# Side-chain swaps in a minibinder against the bacterial signal transduction protein TRAP

Target sequence (TRAP): MKIYDEYRSYVIEELDDCLTIQKNNDTAYYDVLEAINDLSNDSLCVLNHLYINEGQEETFEQKFLRRNKHLKNVDGFKALRFLRPRTAGRHYIIITLWENRQAFYHWQNSAEYKHTHKHRGTSKGADVKIINRELSYNIRIELADMV

Starting binder sequence (81 residues): MSQDIRIYREDGFIVIEFKEGDKTIEITATINGDFILRNYQALYISYNKKKNTIDIELEDEDGKEYYAGSIPAEEFRRVLQ

Predicted starting complex, target first:
Amino acid sequence: MKIYDEYRSYVIEELDDCLTIQKNNDTAYYDVLEAINDLSNDSLCVLNHLYINEGQEETFEQKFLRRNKHLKNVDGFKALRFLRPRTAGRHYIIITLWENRQAFYHWQNSAEYKHTHKHRGTSKGADVKIINRELSYNIRIELADMV
Amino acid sequence: MSQDIRIYREDGFIVIEFKEGDKTIEITATINGDFILRNYQALYISYNKKKNTIDIELEDEDGKEYYAGSIPAEEFRRVLQ
């Protein structure tokens, strides 16, 4: 399965348990640790690039895999991929697909409300000792309607 | 108001600057295609097919959105490839 934006700024291809992301003439290879639903174009694609501090990789993976998975029932949610980089020193990536920007922002506004609580970066939220926020970033890109 | 866009390489990084008057918005990409957004946490990329441009929006850590600018699509591809 291959998904991409109209101008091919990002090309994402999944075959079995391997996913590749092509950007900036660079191709990065990932193990798919979790998958929810099929990937499709005609979506808002959110790529959350998380830089995991050295030695925290397994802790991060287990924490995410054991998370509350209510996201799969949110209106307008389409798909998820949890990606471990095959190359050391690269970001982990969480891909989510959404029907449109409004569906994503509705969900984000709910998560953003919870995130403005003072327990951000605590044991109840993302552990800042696990994730390097300064090197982490989020990409939101509209995928193509056509192949 | 006019917006000046500059894209250049600096010390192994690609820098994209959006300037409007005295205001400057800057994003940086590494050789691996990863972004360093500094004061922002998210980059929104969309293609405007009527203008043939790549439109760039940024979101800060508080969730506030800023329109950075538009880049001709061919220039965006050339710099990031």

The site centred on the TRAP strand running from Tyr137 to Glu142. In the starting model, the binder's fourth strand paired with it through backbone hydrogen bonds from binder Gln41, Leu43 and Ile45. The preceding binder loop, carrying Asp34 and Phe35, covered target Tyr137 and reached the basic target residues Lys23 and Arg90. Binder Tyr44 and nearby glutamates faced target Arg101, Tyr105 and Arg140, while the binder's helix lay against target loop residues Tyr7 and Asn24.

All structures and binding outcomes described here came from computation, not experiment. Each trial was compared with the parent sequence, meaning the best design up to that point. Swaps always refer to binder positions.

## Trial 1: D34S+F76Y

With D34S+F76Y, the modelled interface deteriorated. Binder Asp34 had formed salt bridges with target Lys23 and Arg90, touched target His91 and hydrogen-bonded to target Tyr137. Serine kept only the packing against Tyr137. In the binder's helix, Tyr76 gained a hydrogen bond to target Ser9. Losing the loop's negative charge probably outweighed that gain, and neither swap was kept.

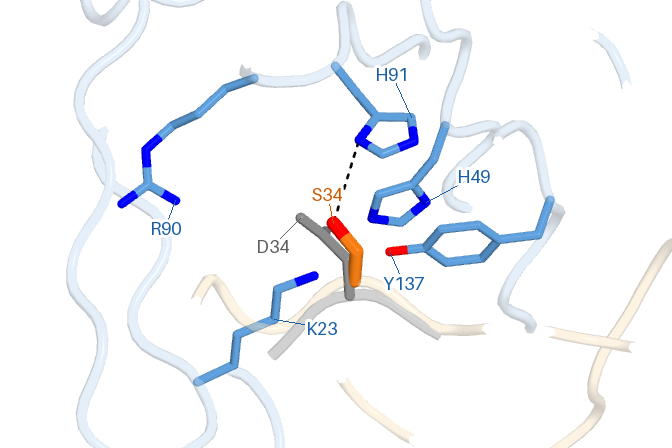
D34S is shown with target Lys23, Arg90, His91 and Tyr137, with the old side chain in gray, the new one in orange and target residues in blue. The close-ups each come from a single predicted structure, whose polar contacts are dashed; the text goes by what most predictions agree on, which may be fewer bonds.

## Trial 2: G33D+L43A+F76V

G33D+L43A+F76V made the modelled interface deteriorate severely, leaving no reliable placement for the binder. In the parent sequence, the backbone of loop residue Gly33 had hydrogen-bonded to target Lys23, and Leu43 in the pairing strand had rested on target Ile139. Binder Phe76 had only grazed target Ser9. Reduced loop flexibility or lost hydrophobic bulk could have been responsible.

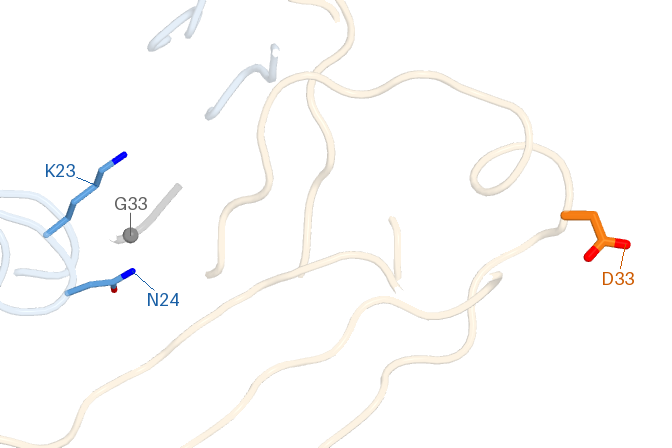
G33D is shown near target Lys23 and Asn24, with the variant superimposed on the earlier pose.

## Trial 3: D34H+R77F+L80F

The modelled interface deteriorated after D34H+R77F+L80F. Binder His34 preserved the contacts with target His91 and Tyr137 but not the salt bridges. In the binder's helix, Phe77 lost arginine's hydrogen bond to target Tyr7, while Phe80 met target Asn24 as leucine had. Together with trial 1, this suggested that position 34 needed negative charge as well as hydrogen bonding.

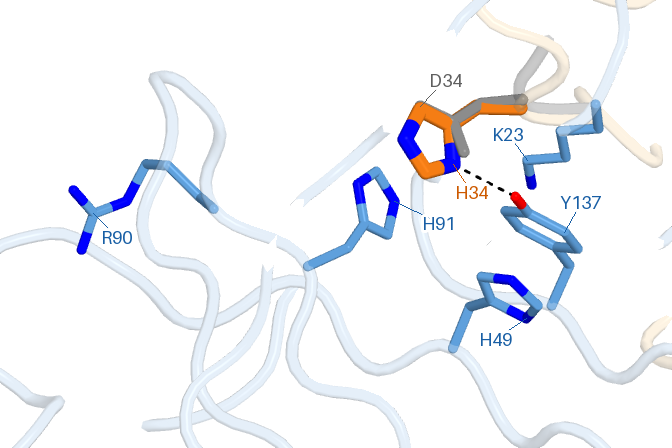
D34H is shown among target Lys23, Arg90, His91 and Tyr137.

## Trial 4: I45N+L80Y

Introducing I45N+L80Y caused the modelled interface to deteriorate. Binder Asn45 retained the backbone pairing with target Arg140 but gave up isoleucine's packing against target Ile141, a nonpolar surface likely to suit an amide poorly. At binder position 80, tyrosine lay against target Ser9 and Lys23 instead of Asn24, which may also have mattered.

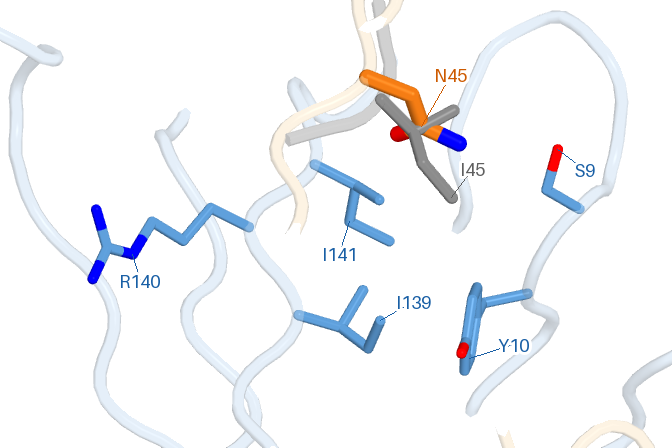
I45N is shown with target Ser9, Tyr10, Ile139, Arg140 and Ile141.

## Trial 5: E20N+S46E

Under E20N+S46E, the modelled interface deteriorated sharply, and no dependable complex emerged. Binder Glu20, in the second strand, had made no lasting target contact, whereas binder Ser46 had sat just within reach of target Glu142. A glutamate there plausibly set like charges against each other along the paired strands, although an effect of E20N could not be excluded.

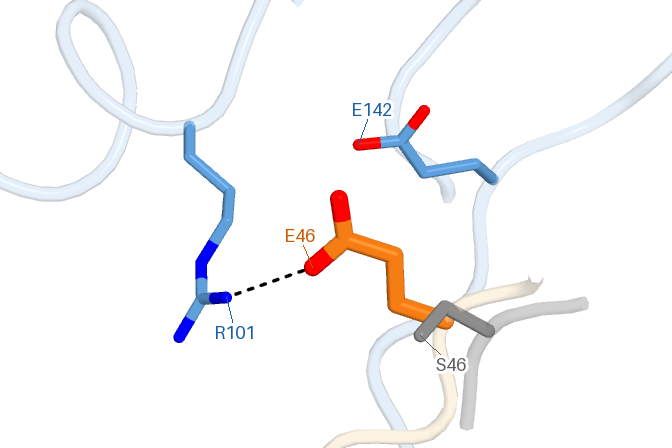
S46E is shown with target Arg101 and Glu142.

## Trial 6: A42S+A73G

A42S+A73G led the modelled interface to deteriorate. In the pairing strand, binder Ser42 exchanged alanine's packing against target Asn138 for a hydrogen bond to target Arg140. Binder Gly73 lost most of alanine's contact with target Tyr7. Although backbone hydrogen bonds appeared elsewhere, the missing packing and glycine's tendency to destabilize helices may have cost more.

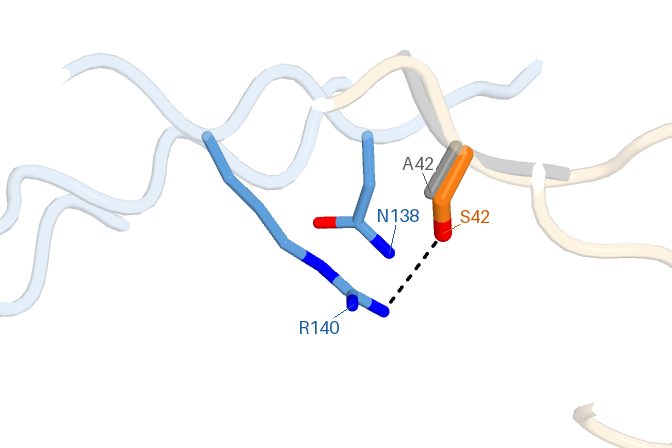
A42S is shown beside target Asn138 and Arg140.

## Trial 7: F35Y+Y44W

With F35Y+Y44W, the modelled interface improved. Binder Tyr35 stayed against target Tyr137 and Ile139, and its backbone added a hydrogen bond to Tyr137. Binder Trp44 kept tyrosine's packing against target Leu44, Arg101 and Arg140 but left target Glu142 to pack and hydrogen-bond with target Tyr105, which lost its contacts with binder Glu65. The larger indole ring may have filled this patch more fully, though neither swap was tested alone. This variant became the parent sequence.

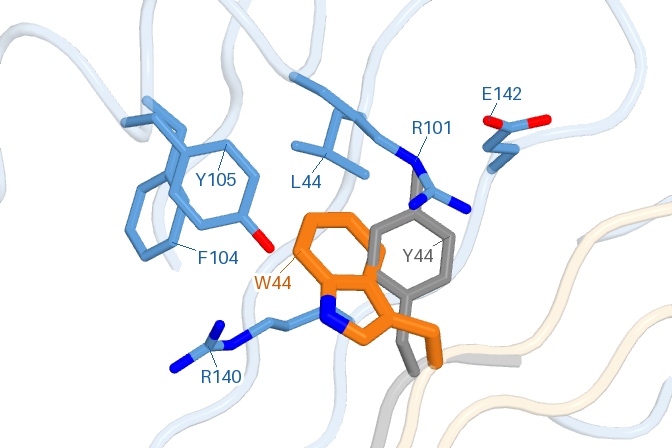
Y44W is shown with target Leu44, Arg101, Phe104, Tyr105, Arg140 and Glu142.

## Trial 8: D34K+W44Y+S46N

After D34K+W44Y+S46N, the modelled interface deteriorated so far that the binder's position became uncertain. Binder Lys34 would have faced target Lys23 and Arg90, probably turning attraction into repulsion. W44Y only restored a residue that the starting complex had accommodated, so it seemed a less likely cause. S46N enlarged a side chain that lay against target Glu142 and may have contributed.

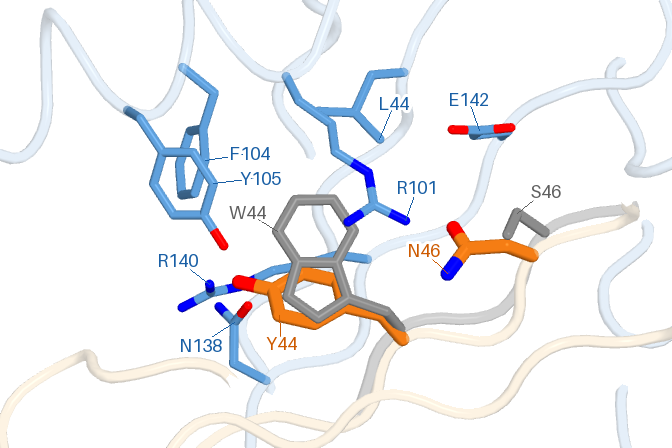
W44Y and S46N are shown near target Leu44, Arg101, Tyr105, Arg140 and Glu142, with the variant superimposed on the earlier pose.

## Trial 9: E59T+F76N

E59T+F76N made the modelled interface deteriorate markedly. Binder Glu59, in the fifth strand, had formed a salt bridge with target Arg140 and a hydrogen bond with target Tyr105; the shorter, neutral threonine scarcely reached either. Binder Asn76 lost phenylalanine's packing against target Tyr7 and Ser9. The binder shifted, and its loop lost backbone hydrogen bonds to target Lys23 and Arg90, perhaps because support had weakened on both sides of the pairing strand.

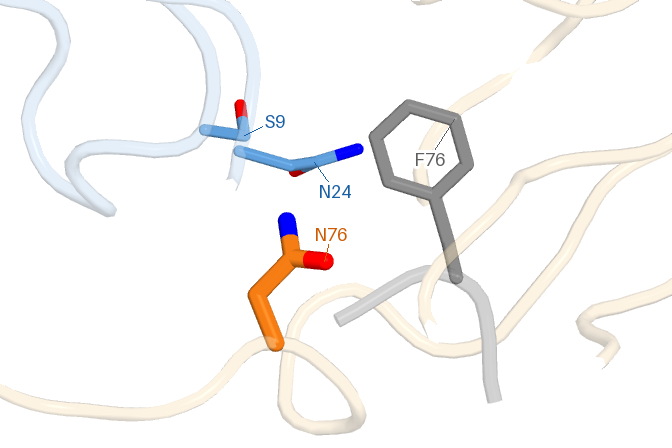
F76N is shown with target Ser9 and Asn24, with the old binder superimposed on the new pose.

## Trial 10: I14F+R38K+F76W

Introducing I14F+R38K+F76W improved the modelled interface. Binder Trp76 hydrogen-bonded to target Ser9, replacing phenylalanine's packing against target Tyr7 and Ser9. In the binder's second strand, Phe14 touched target Asn24 less than isoleucine had, and loop position 38 made no persistent contact before or after. A ring bearing a hydrogen-bond donor may have suited the serine, but its effect was not isolated, and Tyr76 had bonded to the same residue in the unfavorable trial 1. All three swaps entered the parent sequence.

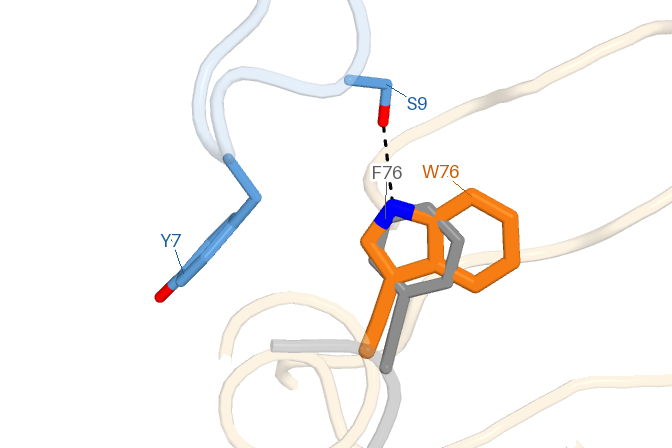
F76W is shown beside target Tyr7 and Ser9.

## Trial 11: I31P+N52D

I31P+N52D left the modelled interface essentially unchanged. Proline at binder loop position 31 only brushed target Asn24 and Asp26, as isoleucine had. In the binder's fifth strand, Asp52 preserved the hydrogen bond to target Tyr7 made by the similarly shaped asparagine. The parent sequence was retained.

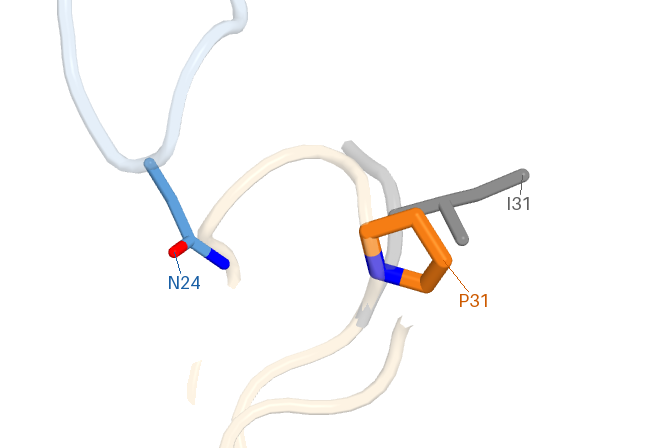
I31P is shown near target Asn24.

## Trial 12: I31F+W44V+E61L

With I31F+W44V+E61L, the modelled interface deteriorated drastically, and the binder could not be placed with confidence. Binder Trp44 had spanned target Leu44, Arg101, Phe104, Tyr105 and Arg140, a surface probably too broad for valine. Leucine also could not reproduce the salt bridge from binder loop residue Glu61 to target Arg120. Binder Ile31 had been peripheral, although crowding by phenylalanine remained possible.

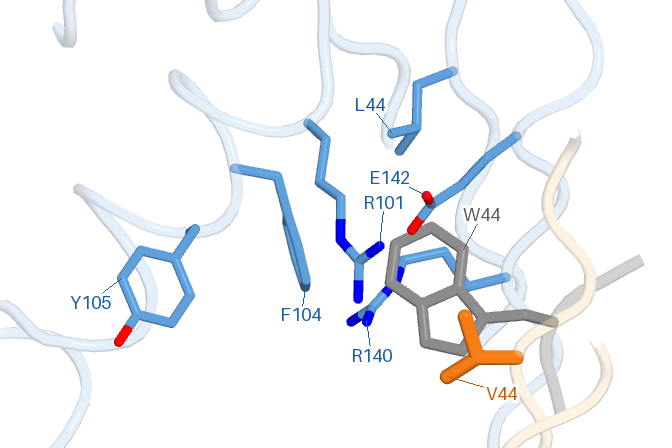
W44V is shown with target Leu44, Arg101, Phe104, Tyr105 and Arg140.

## Trial 13: D11N+E26K

After D11N+E26K, the modelled interface improved. Neither binder position 11, in a loop, nor 26, in the third strand, made a sustained target contact before or after, so the contacts did not explain the result. Both swaps were carried into the parent sequence.

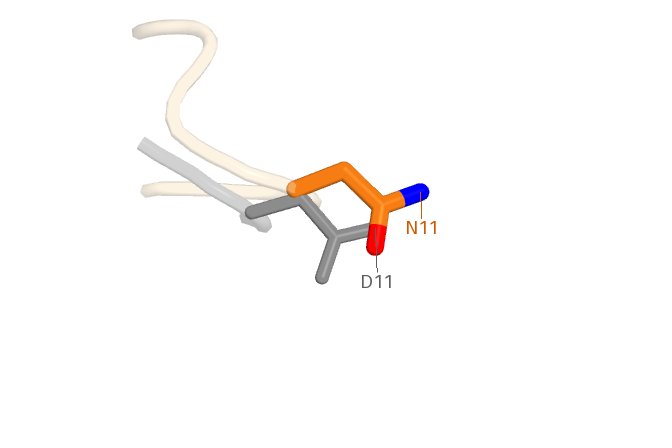
D11N is shown with no target residue near enough to be drawn.

## Trial 14: R9Y+G33Q

R9Y+G33Q caused the modelled interface to deteriorate greatly, with the binder in a different orientation. Binder Arg9, in the first strand, had hydrogen-bonded to target Asn24, whereas tyrosine only skimmed target Met1. Binder Gln33 lost glycine's light contacts with target Lys23, Asn24 and Tyr137. As in trial 2, replacing Gly33 accompanied a large loss, suggesting that the loop needed glycine's small size or backbone freedom.

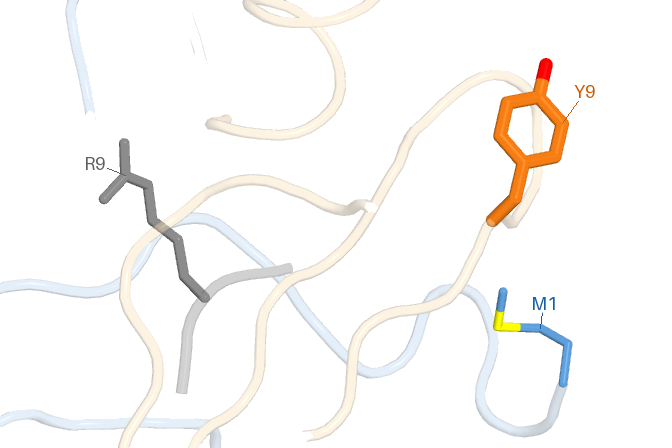
R9Y is shown near target Met1, with the old binder superimposed on the new pose.

## Trial 15: D34P+Q41D

Under D34P+Q41D, the modelled interface deteriorated substantially. Binder Pro34 still lay against target His91 and Tyr137 but lacked aspartate's salt bridges and hydrogen bond. The binder moved, and its Ile45 came away from target Ile141. Because binder Asp41 kept the backbone pairing with target Asn138, the uncharged, rigid proline seemed the likelier cause.

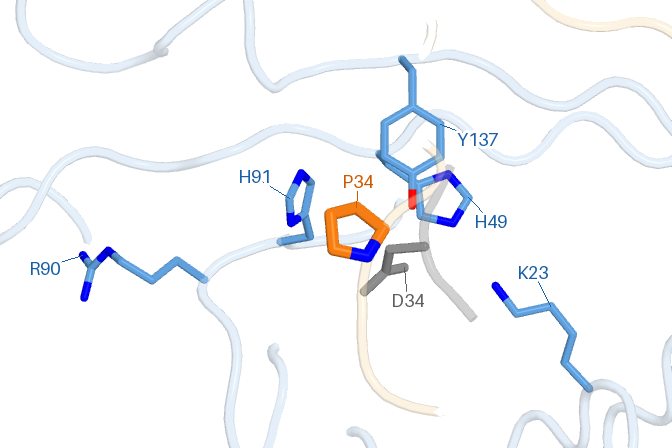
D34P is shown among target Lys23, Arg90, His91 and Tyr137.

## Trial 16: R9I+A42I+E74M

R9I+A42I+E74M made the modelled interface deteriorate severely, yielding no credible arrangement of the complex. Isoleucine could not replace binder Arg9's hydrogen bond to target Asn24. Binder Ala42 had fitted against target Asn138 and Arg140, where a branched side chain may have crowded the strands apart. Glu74, in the binder's helix, had made only marginal contact with target Tyr7.

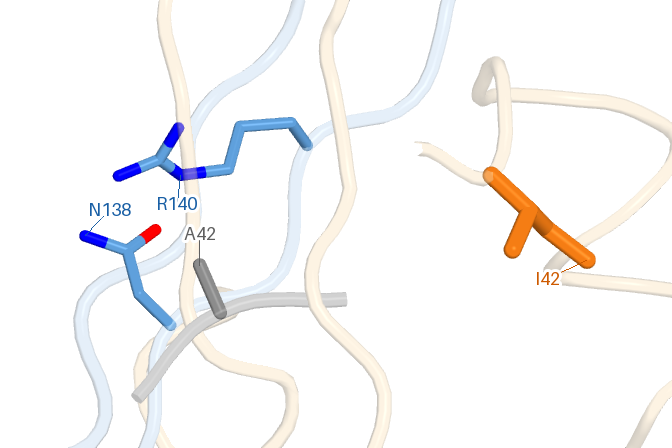
A42I is shown beside target Asn138 and Arg140, with the variant superimposed on the earlier pose.

## Trial 17: Y35E+S46T

With Y35E+S46T, the modelled interface deteriorated steeply. Binder Glu35 lost the ring's packing against target Tyr137 and Ile139, the binder shifted, and its neighboring Asp34 lost the salt bridges to target Lys23 and Arg90. Binder Thr46 kept serine's hydrogen bond to target Arg101 and added contact with target Glu142. Placing a charge against a largely nonpolar patch was therefore the more plausible cause.

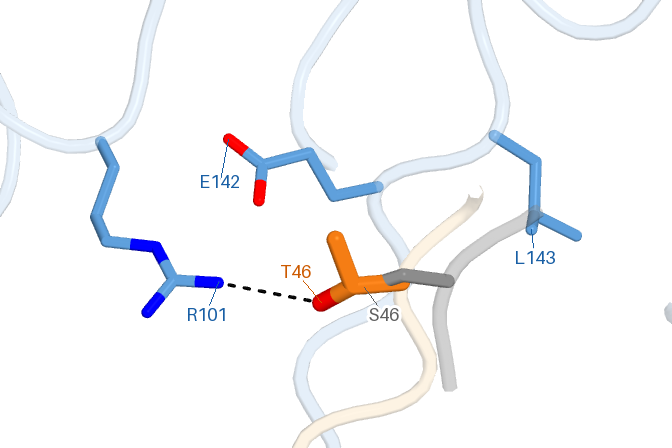
S46T is shown with target Arg101, Glu142 and Leu143.

## The resulting design and the preferences of the site

The best design combined F35Y+Y44W, I14F+R38K+F76W and D11N+E26K. Its modelled interface was confidently predicted and had improved greatly over that of the starting binder.

Final binder sequence: MSQDIRIYRENGFFVIEFKEGDKTIKITATINGDYILKNYQALWISYNKKKNTIDIELEDEDGKEYYAGSIPAEEWRRVLQ

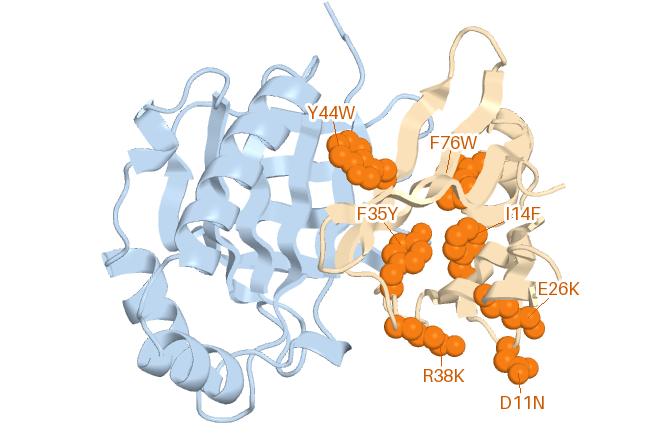
The whole final complex is shown with the target in pale blue, the binder in pale orange and side chains that differ from the start as orange spheres.

Because swaps were always made together, preferences at single positions remained inferences. The predictions favored a binder strand paired with target Asn138 and Arg140, with hydrophobic binder Leu43 and Ile45 covering target Ile139 and Ile141. Along that binder strand, they favored small residues at 42 and 46 and a broad aromatic at 44, facing target Leu44, Arg101, Tyr105 and Arg140.

In the binder's loop, the predictions favored glycine at 33, aspartate at 34 to meet target Lys23 and Arg90, and an aromatic at 35 against target Tyr137 and Ile139. Binder Glu57 and Glu59 complemented target Arg101 and Arg140. From the binder's helix, Ala73 and Arg77 rested on target Tyr7, and tryptophan at 76 offered a hydrogen bond to target Ser9.

The predictions disfavored designs that removed the negative charge at binder position 34 or 59, enlarged 33, 42 or 46, shrank 43, 44, 73 or 76, or replaced the nonpolar packing at 35 or 45 with an acid or amide.